Biochemist: The target is an acyl carrier protein from Lentisphaerota: MTREEIMEAVNATFVEMLEVPREELSPEKEIFKDLGLDSLDMVDLMIGLQRRFGVSLRQNEEIRKIVTLGDVYDFFVKMEAKMREQGIDTSKGLGAAAQEMEKKTESPGNPPDNPA

The starting nanobody, numbered sequentially like the target, is: QVQLVETGGGLVQAGGSLRLSCAASGRLRDFVSVAWFRQAPGTEREFVALILLNGYIDYADSVKGRFVISRDNDKNMAYLQMNSLKSEDTAIYYCGASSNRRRLYFLEVEDYDYWGQGTQVTVSS

Here is the predicted structure of the unmutated complex.
Amino acid sequence: MTREEIMEAVNATFVEMLEVPREELSPEKEIFKDLGLDSLDMVDLMIGLQRRFGVSLRQNEEIRKIVTLGDVYDFFVKMEAKMREQGIDTSKGLGAAAQEMEKKTESPGNPPDNPA
Amino acid sequence: QVQLVETGGGLVQAGGSLRLSCAASGRLRDFVSVAWFRQAPGTEREFVALILLNGYIDYADSVKGRFVISRDNDKNMAYLQMNSLKSEDTAIYYCGASSNRRRLYFLEVEDYDYWGQGTQVTVSS
Repeated sequence: MTREEIMEAVNATFVEMLEVPREELSPEKEIFKDLGLDSLDMVDLMIGLQRRFGVSLRQNEEIRKIVTLGDVYDFFVKMEAKMREQGIDTSKGLGAAAQEMEKKTESPGNPPDNPA
Repeated sequence: QVQLVETGGGLVQAGGSLRLSCAASGRLRDFVSVAWFRQAPGTEREFVALILLNGYIDYADSVKGRFVISRDNDKNMAYLQMNSLKSEDTAIYYCGASSNRRRLYFLEVEDYDYWGQGTQVTVSS
């Protein structure tokens, strides 16, 4: 996937799940400070991104470094690059690639889907 | 300063069940995350389960399918239902809470601002 395709997928998730106006989405915006989101909103976003991209994002320590929307884009660009380094095909999207990676590297500690 | 008090620990046979309770002296609704951690002798405190205000739940793999976390914000209580207990579950169980709404990661001890005194769970063979 290109950086632009990743940015579009992330932005769509923000709009669809958190109802953030598309015109407010720019890389310099801080997730908590500028977009008016909090930890619960971000968890909802991560669940949506996990479904779209097929990865568990909450157990990734690099998430601690995310401050801006640009940091979110960079995180997924880096993840896509890591998948390609492992020989995982990302040409059909990060979701398909992540599912293949999880089958090969399944480990303890993956969070459950949002159970009731 | 909020206080957390764990109850419900004790001695139980392997395969048995216990229900732990965590009472908060303030509004549990003020805490974005409530969690249970445990510590066996000679080990570090390890993550067991968490529940967020929005209902999101996560479990350590070692307890998935056996333990159920819940929170009752109206009663300022959190619970850990522990079923099918194994000797490996023997530990002091701690309730932890975080009010930090600008945090994306709640799986480590340092992610929590408040802790109870712990309650001992002993599982005999």

Structural biologist: Every structure, and every gain, loss or neutral effect, is a computational estimate rather than a measurement.

Biochemist: What happens with isoleucine in place of Arg103 and glycine in place of Leu107, in the nanobody's CDR3?

Structural biologist: Predicted affinity is about unchanged, so the starting design remains the reference. Isoleucine keeps the backbone hydrogen bond to target Ser39 and removes a positive charge near target Arg64. The pose shifts, however, and glycine loses leucine's packing on target Gln59, so the effects may cancel.

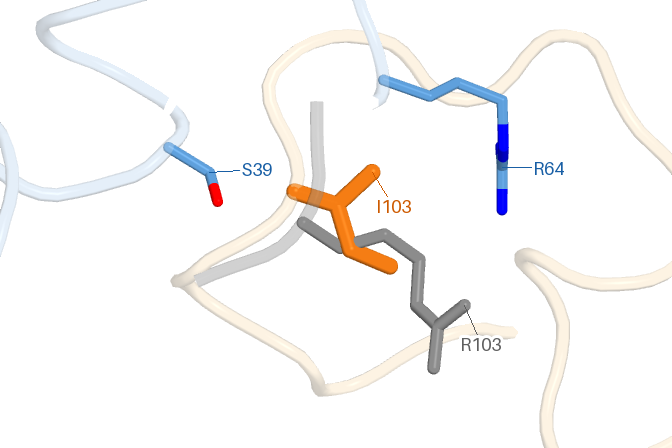
Isoleucine in place of Arg103 with target Ser39 and Arg64, showing the old side chain in gray, the new in orange and the target in blue. Throughout, dashed lines are the polar contacts of just the one model drawn; the text counts only contacts that most of the models share.

Biochemist: And in CDR2, arginine in place of Asn54, phenylalanine in place of Tyr56 and serine in place of Asp58?

Structural biologist: This mutant is predicted to destabilize the complex. Asn54 hydrogen-bonds to target Asp44, Tyr56 rests on target Val43, Ile47 and Arg58, and the nanobody's Asp58 only grazes the target. The mutant has no reliable pose, leaving the cause open.

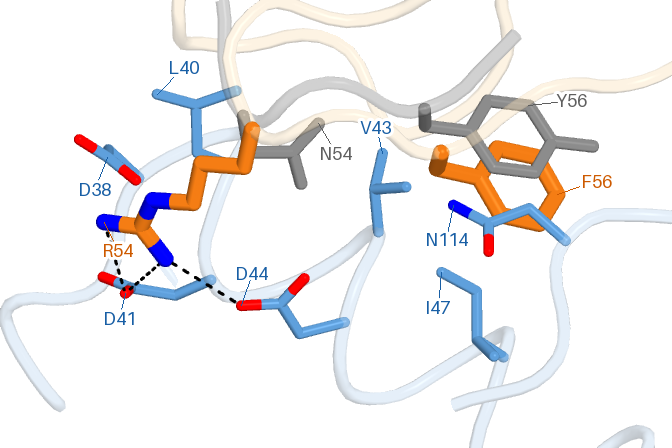
Arginine in place of Asn54 and phenylalanine in place of Tyr56, with target Leu40, Val43, Asp44 and Ile47.

Biochemist: What about tryptophan in place of Tyr105, in CDR3?

Structural biologist: The modelled interface holds level. In a shifted pose, the larger ring trades target Arg64 for Met46, Leu57, Arg58 and Ile63, while the nanobody's Leu104 leaves target Phe32, perhaps offsetting any gain.

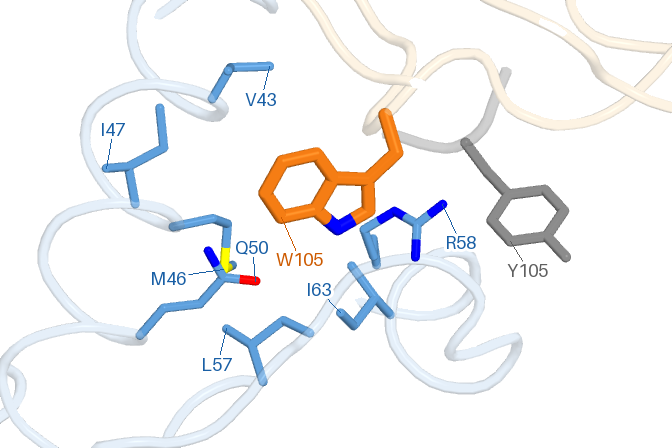
Tryptophan in place of Tyr105, with target Met46, Leu57, Arg58 and Ile63.

Biochemist: Leucine in place of Gly55, with glycine in place of Leu104?

Structural biologist: Predicted affinity is lower, and the pose is uncertain. Gly55 has no stable contact, but Leu104 nestles among target Phe32, Met42, Ile63 and Ile66. Emptying that hydrophobic patch is a plausible cause, though the mutations aren't separated.

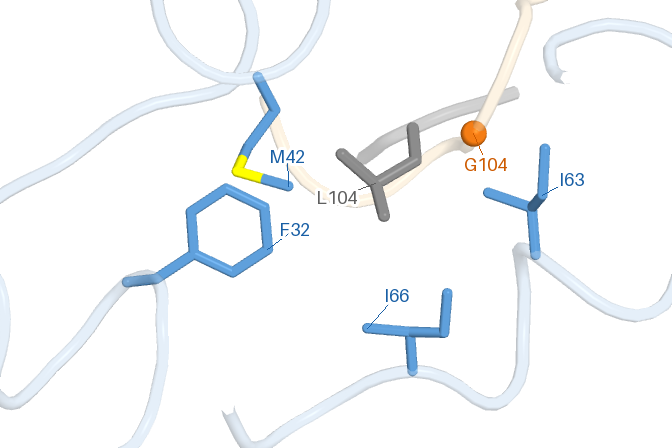
Glycine in place of Leu104, overlaid on the reference pose, with target Phe32, Met42, Ile63 and Ile66.

Biochemist: How about asparagine in place of Tyr56, glutamate in place of Arg101 and aspartate in place of Tyr105?

Structural biologist: The modelled interface deteriorates, with no dependable pose. Both packing rings disappear, and Arg101, which forms a salt bridge with target Asp38, takes on a charge that should repel it. Any of these could contribute.

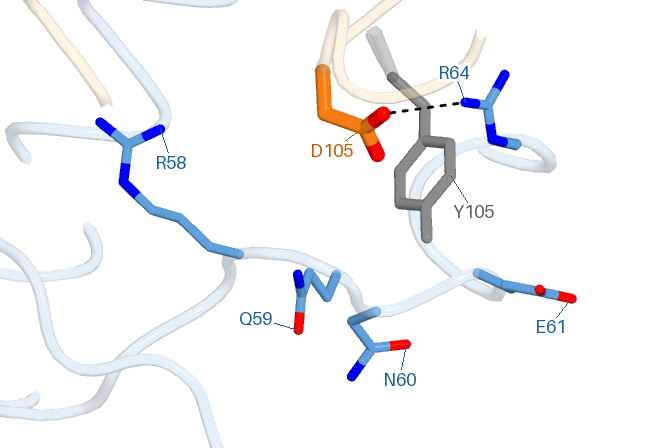
Aspartate in place of Tyr105, with target Arg58, Gln59, Asn60, Glu61 and Arg64.

Biochemist: Tyrosine in place of Gly55, glutamine in place of Arg101 and glutamine in place of Phe106?

Structural biologist: Together they are predicted to destabilize the complex, and the nanobody cannot be placed confidently. Neutral glutamine cannot keep the salt bridge to target Asp38, which may matter. Phe106 only brushes the target, but replacing it or Gly55 could disturb the loops.

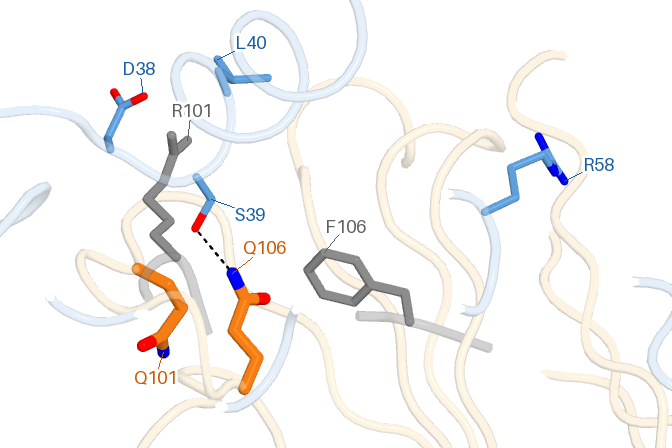
Glutamine in place of both Arg101 and Phe106, with target Asp38, Ser39, Leu40 and Arg58.

Biochemist: What does glutamine in place of Arg103 do?

Structural biologist: Predicted affinity is higher, and this becomes the reference. The backbone bond to target Ser39 survives, and as the pose shifts, the nanobody's Asn100 adds another. Relieving repulsion from target Arg64 probably helps. Isoleucine also removed that charge, but its companion mutation may have masked a benefit.

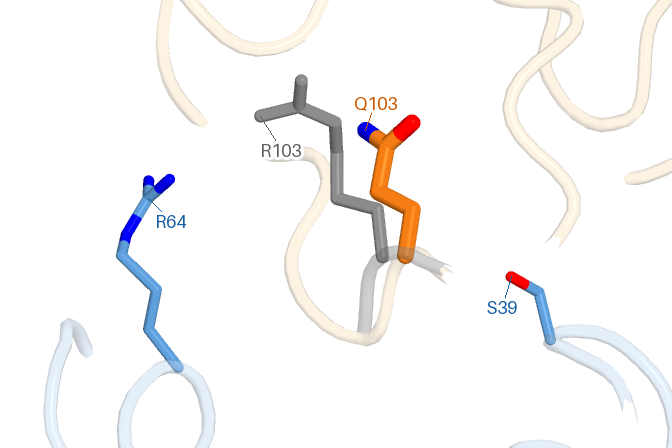
Glutamine in place of Arg103, with target Ser39 and Arg64.

Biochemist: And asparagine in place of Val32, in CDR1?

Structural biologist: The modelled interface deteriorates, and no clear pose emerges. Valine sits against target Leu40, and a polar amide presumably suits that greasy neighbour less well.

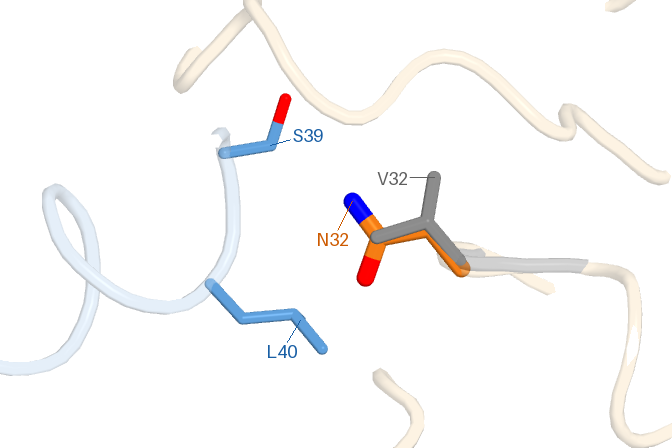
Asparagine in place of Val32, overlaid on the reference pose, with target Ser39 and Leu40.

Biochemist: Aspartate in place of Asn100, isoleucine in place of Gln103 and glycine in place of Leu107?

Structural biologist: Predicted affinity is lower. Isoleucine keeps its backbone bond to target Ser39, but aspartate loses Asn100's, and glycine gives up leucine's packing, now on target Arg58. Both tyrosines, 56 and 105, also shed contacts, and Phe106 settling on Ser39 apparently cannot compensate.

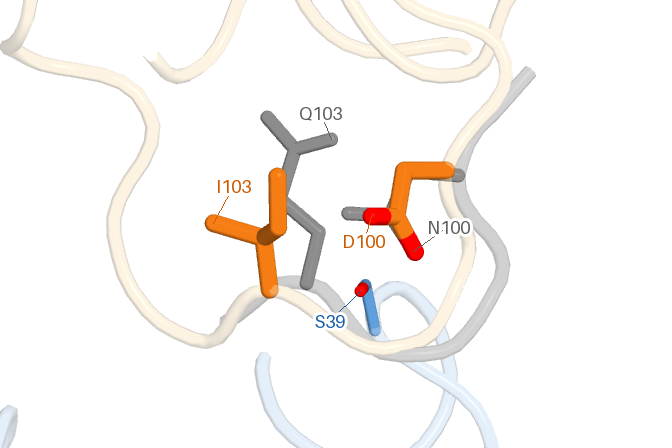
Aspartate in place of Asn100 and isoleucine in place of Gln103, with target Ser39.

Biochemist: What about histidine in place of Asn54, with arginine in place of Glu108?

Structural biologist: The pair is predicted to stabilize the complex and is carried forward. Histidine retains contact with target Asp44 and Leu40, adding a hydrogen bond to Leu40's backbone and packing on Val43. Arg108 lies against target Arg64 despite their like charges, where glutamate hardly reached, and the nanobody's Asp111 loses its salt bridge there. Histidine seems the likelier contributor, but neither mutation appears alone.

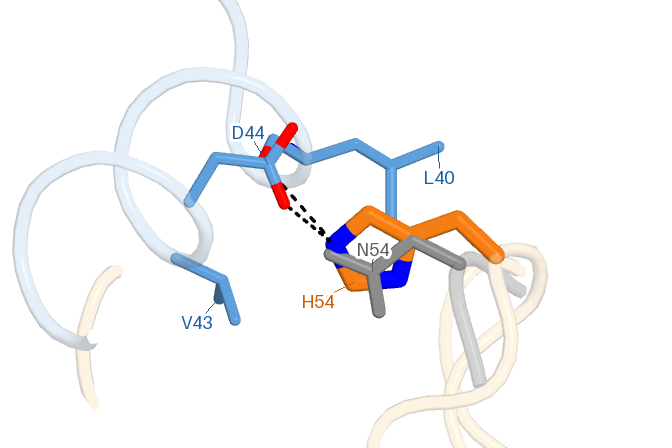
Histidine in place of Asn54, with target Leu40, Val43 and Asp44.

Biochemist: Isoleucine in place of Phe106, with glycine in place of Leu107?

Structural biologist: Predicted affinity is much lower, with no trustworthy pose. In this reference, Phe106 contacts target Val43 and Leu107 contacts target Gln59. Glycine was tolerated in the first mutant, so losing the ring may be the greater problem, although the background differs.

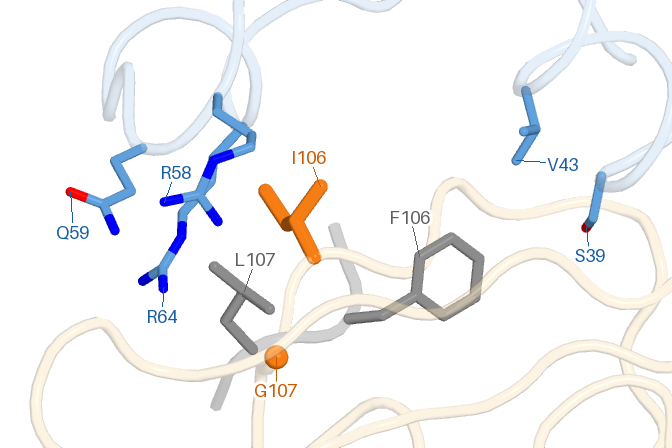
Isoleucine in place of Phe106 and glycine in place of Leu107, with target Ser39, Val43, Arg58 and Gln59.

Biochemist: And leucine in place of Tyr56?

Structural biologist: The modelled interface improves, giving a new reference. Leucine covers the same target Val43, Ile47 and Arg58, so the ring appears dispensable. The nanobody's Leu104 gains packing on target Ile63, while His54 loses its bond to target Leu40's backbone. These contacts don't clearly explain the gain.

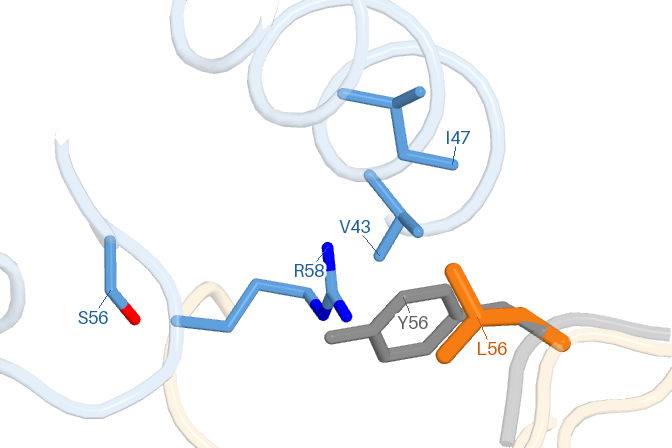
Leucine in place of Tyr56, with target Val43, Ile47 and Arg58.

Biochemist: Tyrosine in place of Val32, isoleucine in place of Leu53 and glycine in place of Arg108?

Structural biologist: This mutant is predicted to destabilize the complex greatly, and its pose is unresolved. Val32 and Leu53 both touch target Leu40, where extra bulk or altered branching may fit poorly. Glycine also removes the side chain lying against target Arg64.

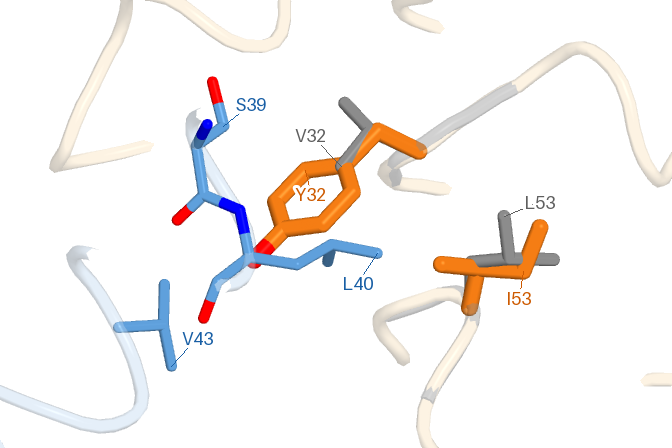
Tyrosine in place of Val32 and isoleucine in place of Leu53, overlaid on the reference pose, with target Ser39, Leu40 and Val43.

Biochemist: How about glutamate in place of Asp58, tryptophan in place of Tyr105 and lysine in place of Leu107?

Structural biologist: Predicted affinity is higher, and the reference takes all three. They converge on target Arg58. The longer glutamate keeps aspartate's salt bridge to it and adds packing. Tryptophan retains tyrosine's contacts from target Gln59 to Arg64, and adds packing and a backbone hydrogen bond with Arg58. Lysine trades packing on Gln59 for a bond to Arg58's backbone, despite the like charge. Tryptophan alone was neutral earlier, so the gain may depend on its partners or the background.

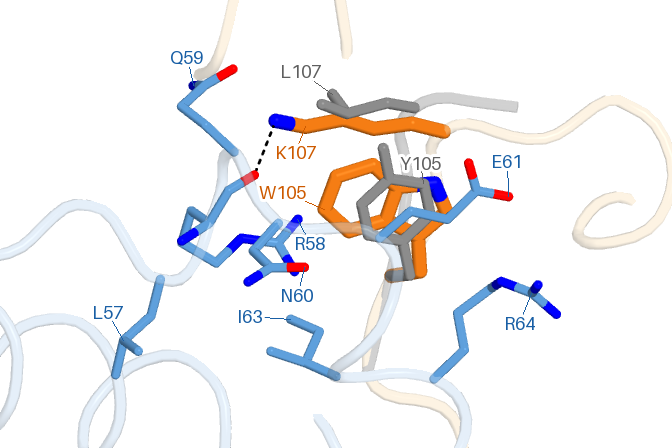
Tryptophan in place of Tyr105 and lysine in place of Leu107, with target Arg58, Gln59, Asn60, Glu61, Ile63 and Arg64.

Biochemist: Glutamate in place of Arg102, with isoleucine in place of Gln103?

Structural biologist: The modelled interface deteriorates sharply. Both positions keep their backbone bonds to target Ser39, and glutamate still touches target Phe32, so the contacts offer no explanation. Reversing a charge on the loop that meets target Asp38 is one possibility.

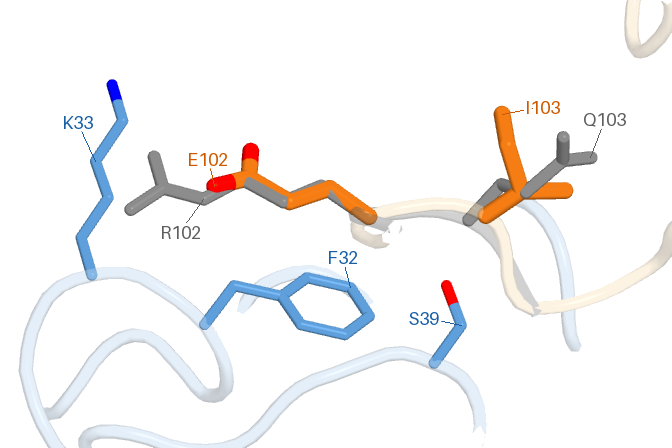
Glutamate in place of Arg102 and isoleucine in place of Gln103, with target Phe32, Lys33 and Ser39.

Biochemist: Which design comes out best overall?

Structural biologist: The one carrying His54, Leu56, Glu58, Gln103, Trp105, Lys107 and Arg108. It has a confidently modelled interface and much higher predicted affinity than the start: QVQLVETGGGLVQAGGSLRLSCAASGRLRDFVSVAWFRQAPGTEREFVALILLHGLIEYADSVKGRFVISRDNDKNMAYLQMNSLKSEDTAIYYCGASSNRRQLWFKRVEDYDYWGQGTQVTVSS

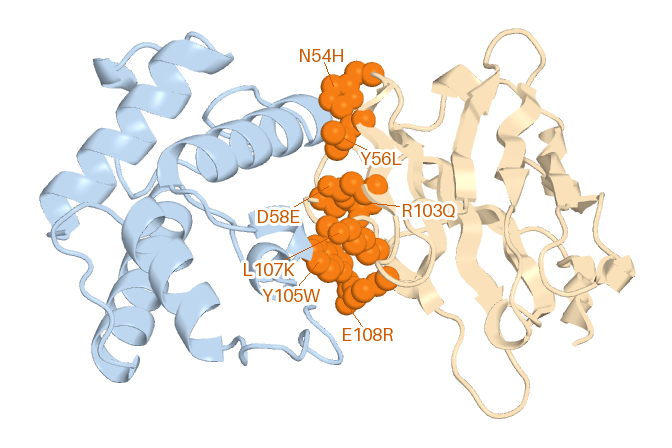
The final complex, with the target pale blue, the nanobody pale orange and side chains that differ from the start as orange spheres.

Biochemist: What does this target want from a binder?

Structural biologist: The predictions favor hydrophobic packing framed by polar contacts. In CDR3, Leu104 fills the patch formed by target Phe32, Met42, Met46, Ile63 and Ile66, and a large aromatic at 105 spans target Arg58 to Arg64. Arg101 pairs with target Asp38, while the nanobody's backbone from 101 to 103 grips target Ser39, with neutral glutamine preferred to arginine at 103.

In CDR1 and CDR2, aliphatic side chains at 32, 52 and 56 cover target Leu40, Val43 and Ile47. Histidine at 54 hydrogen-bonds to target Asp44, and an acid at 58 meets target Arg58.

The clearest thing to avoid is asparagine at 32. The predictions also disfavor bulk there, acids at 101 or 102, glycine at 104 and losing the ring at 106, though those warnings all come from combined mutations.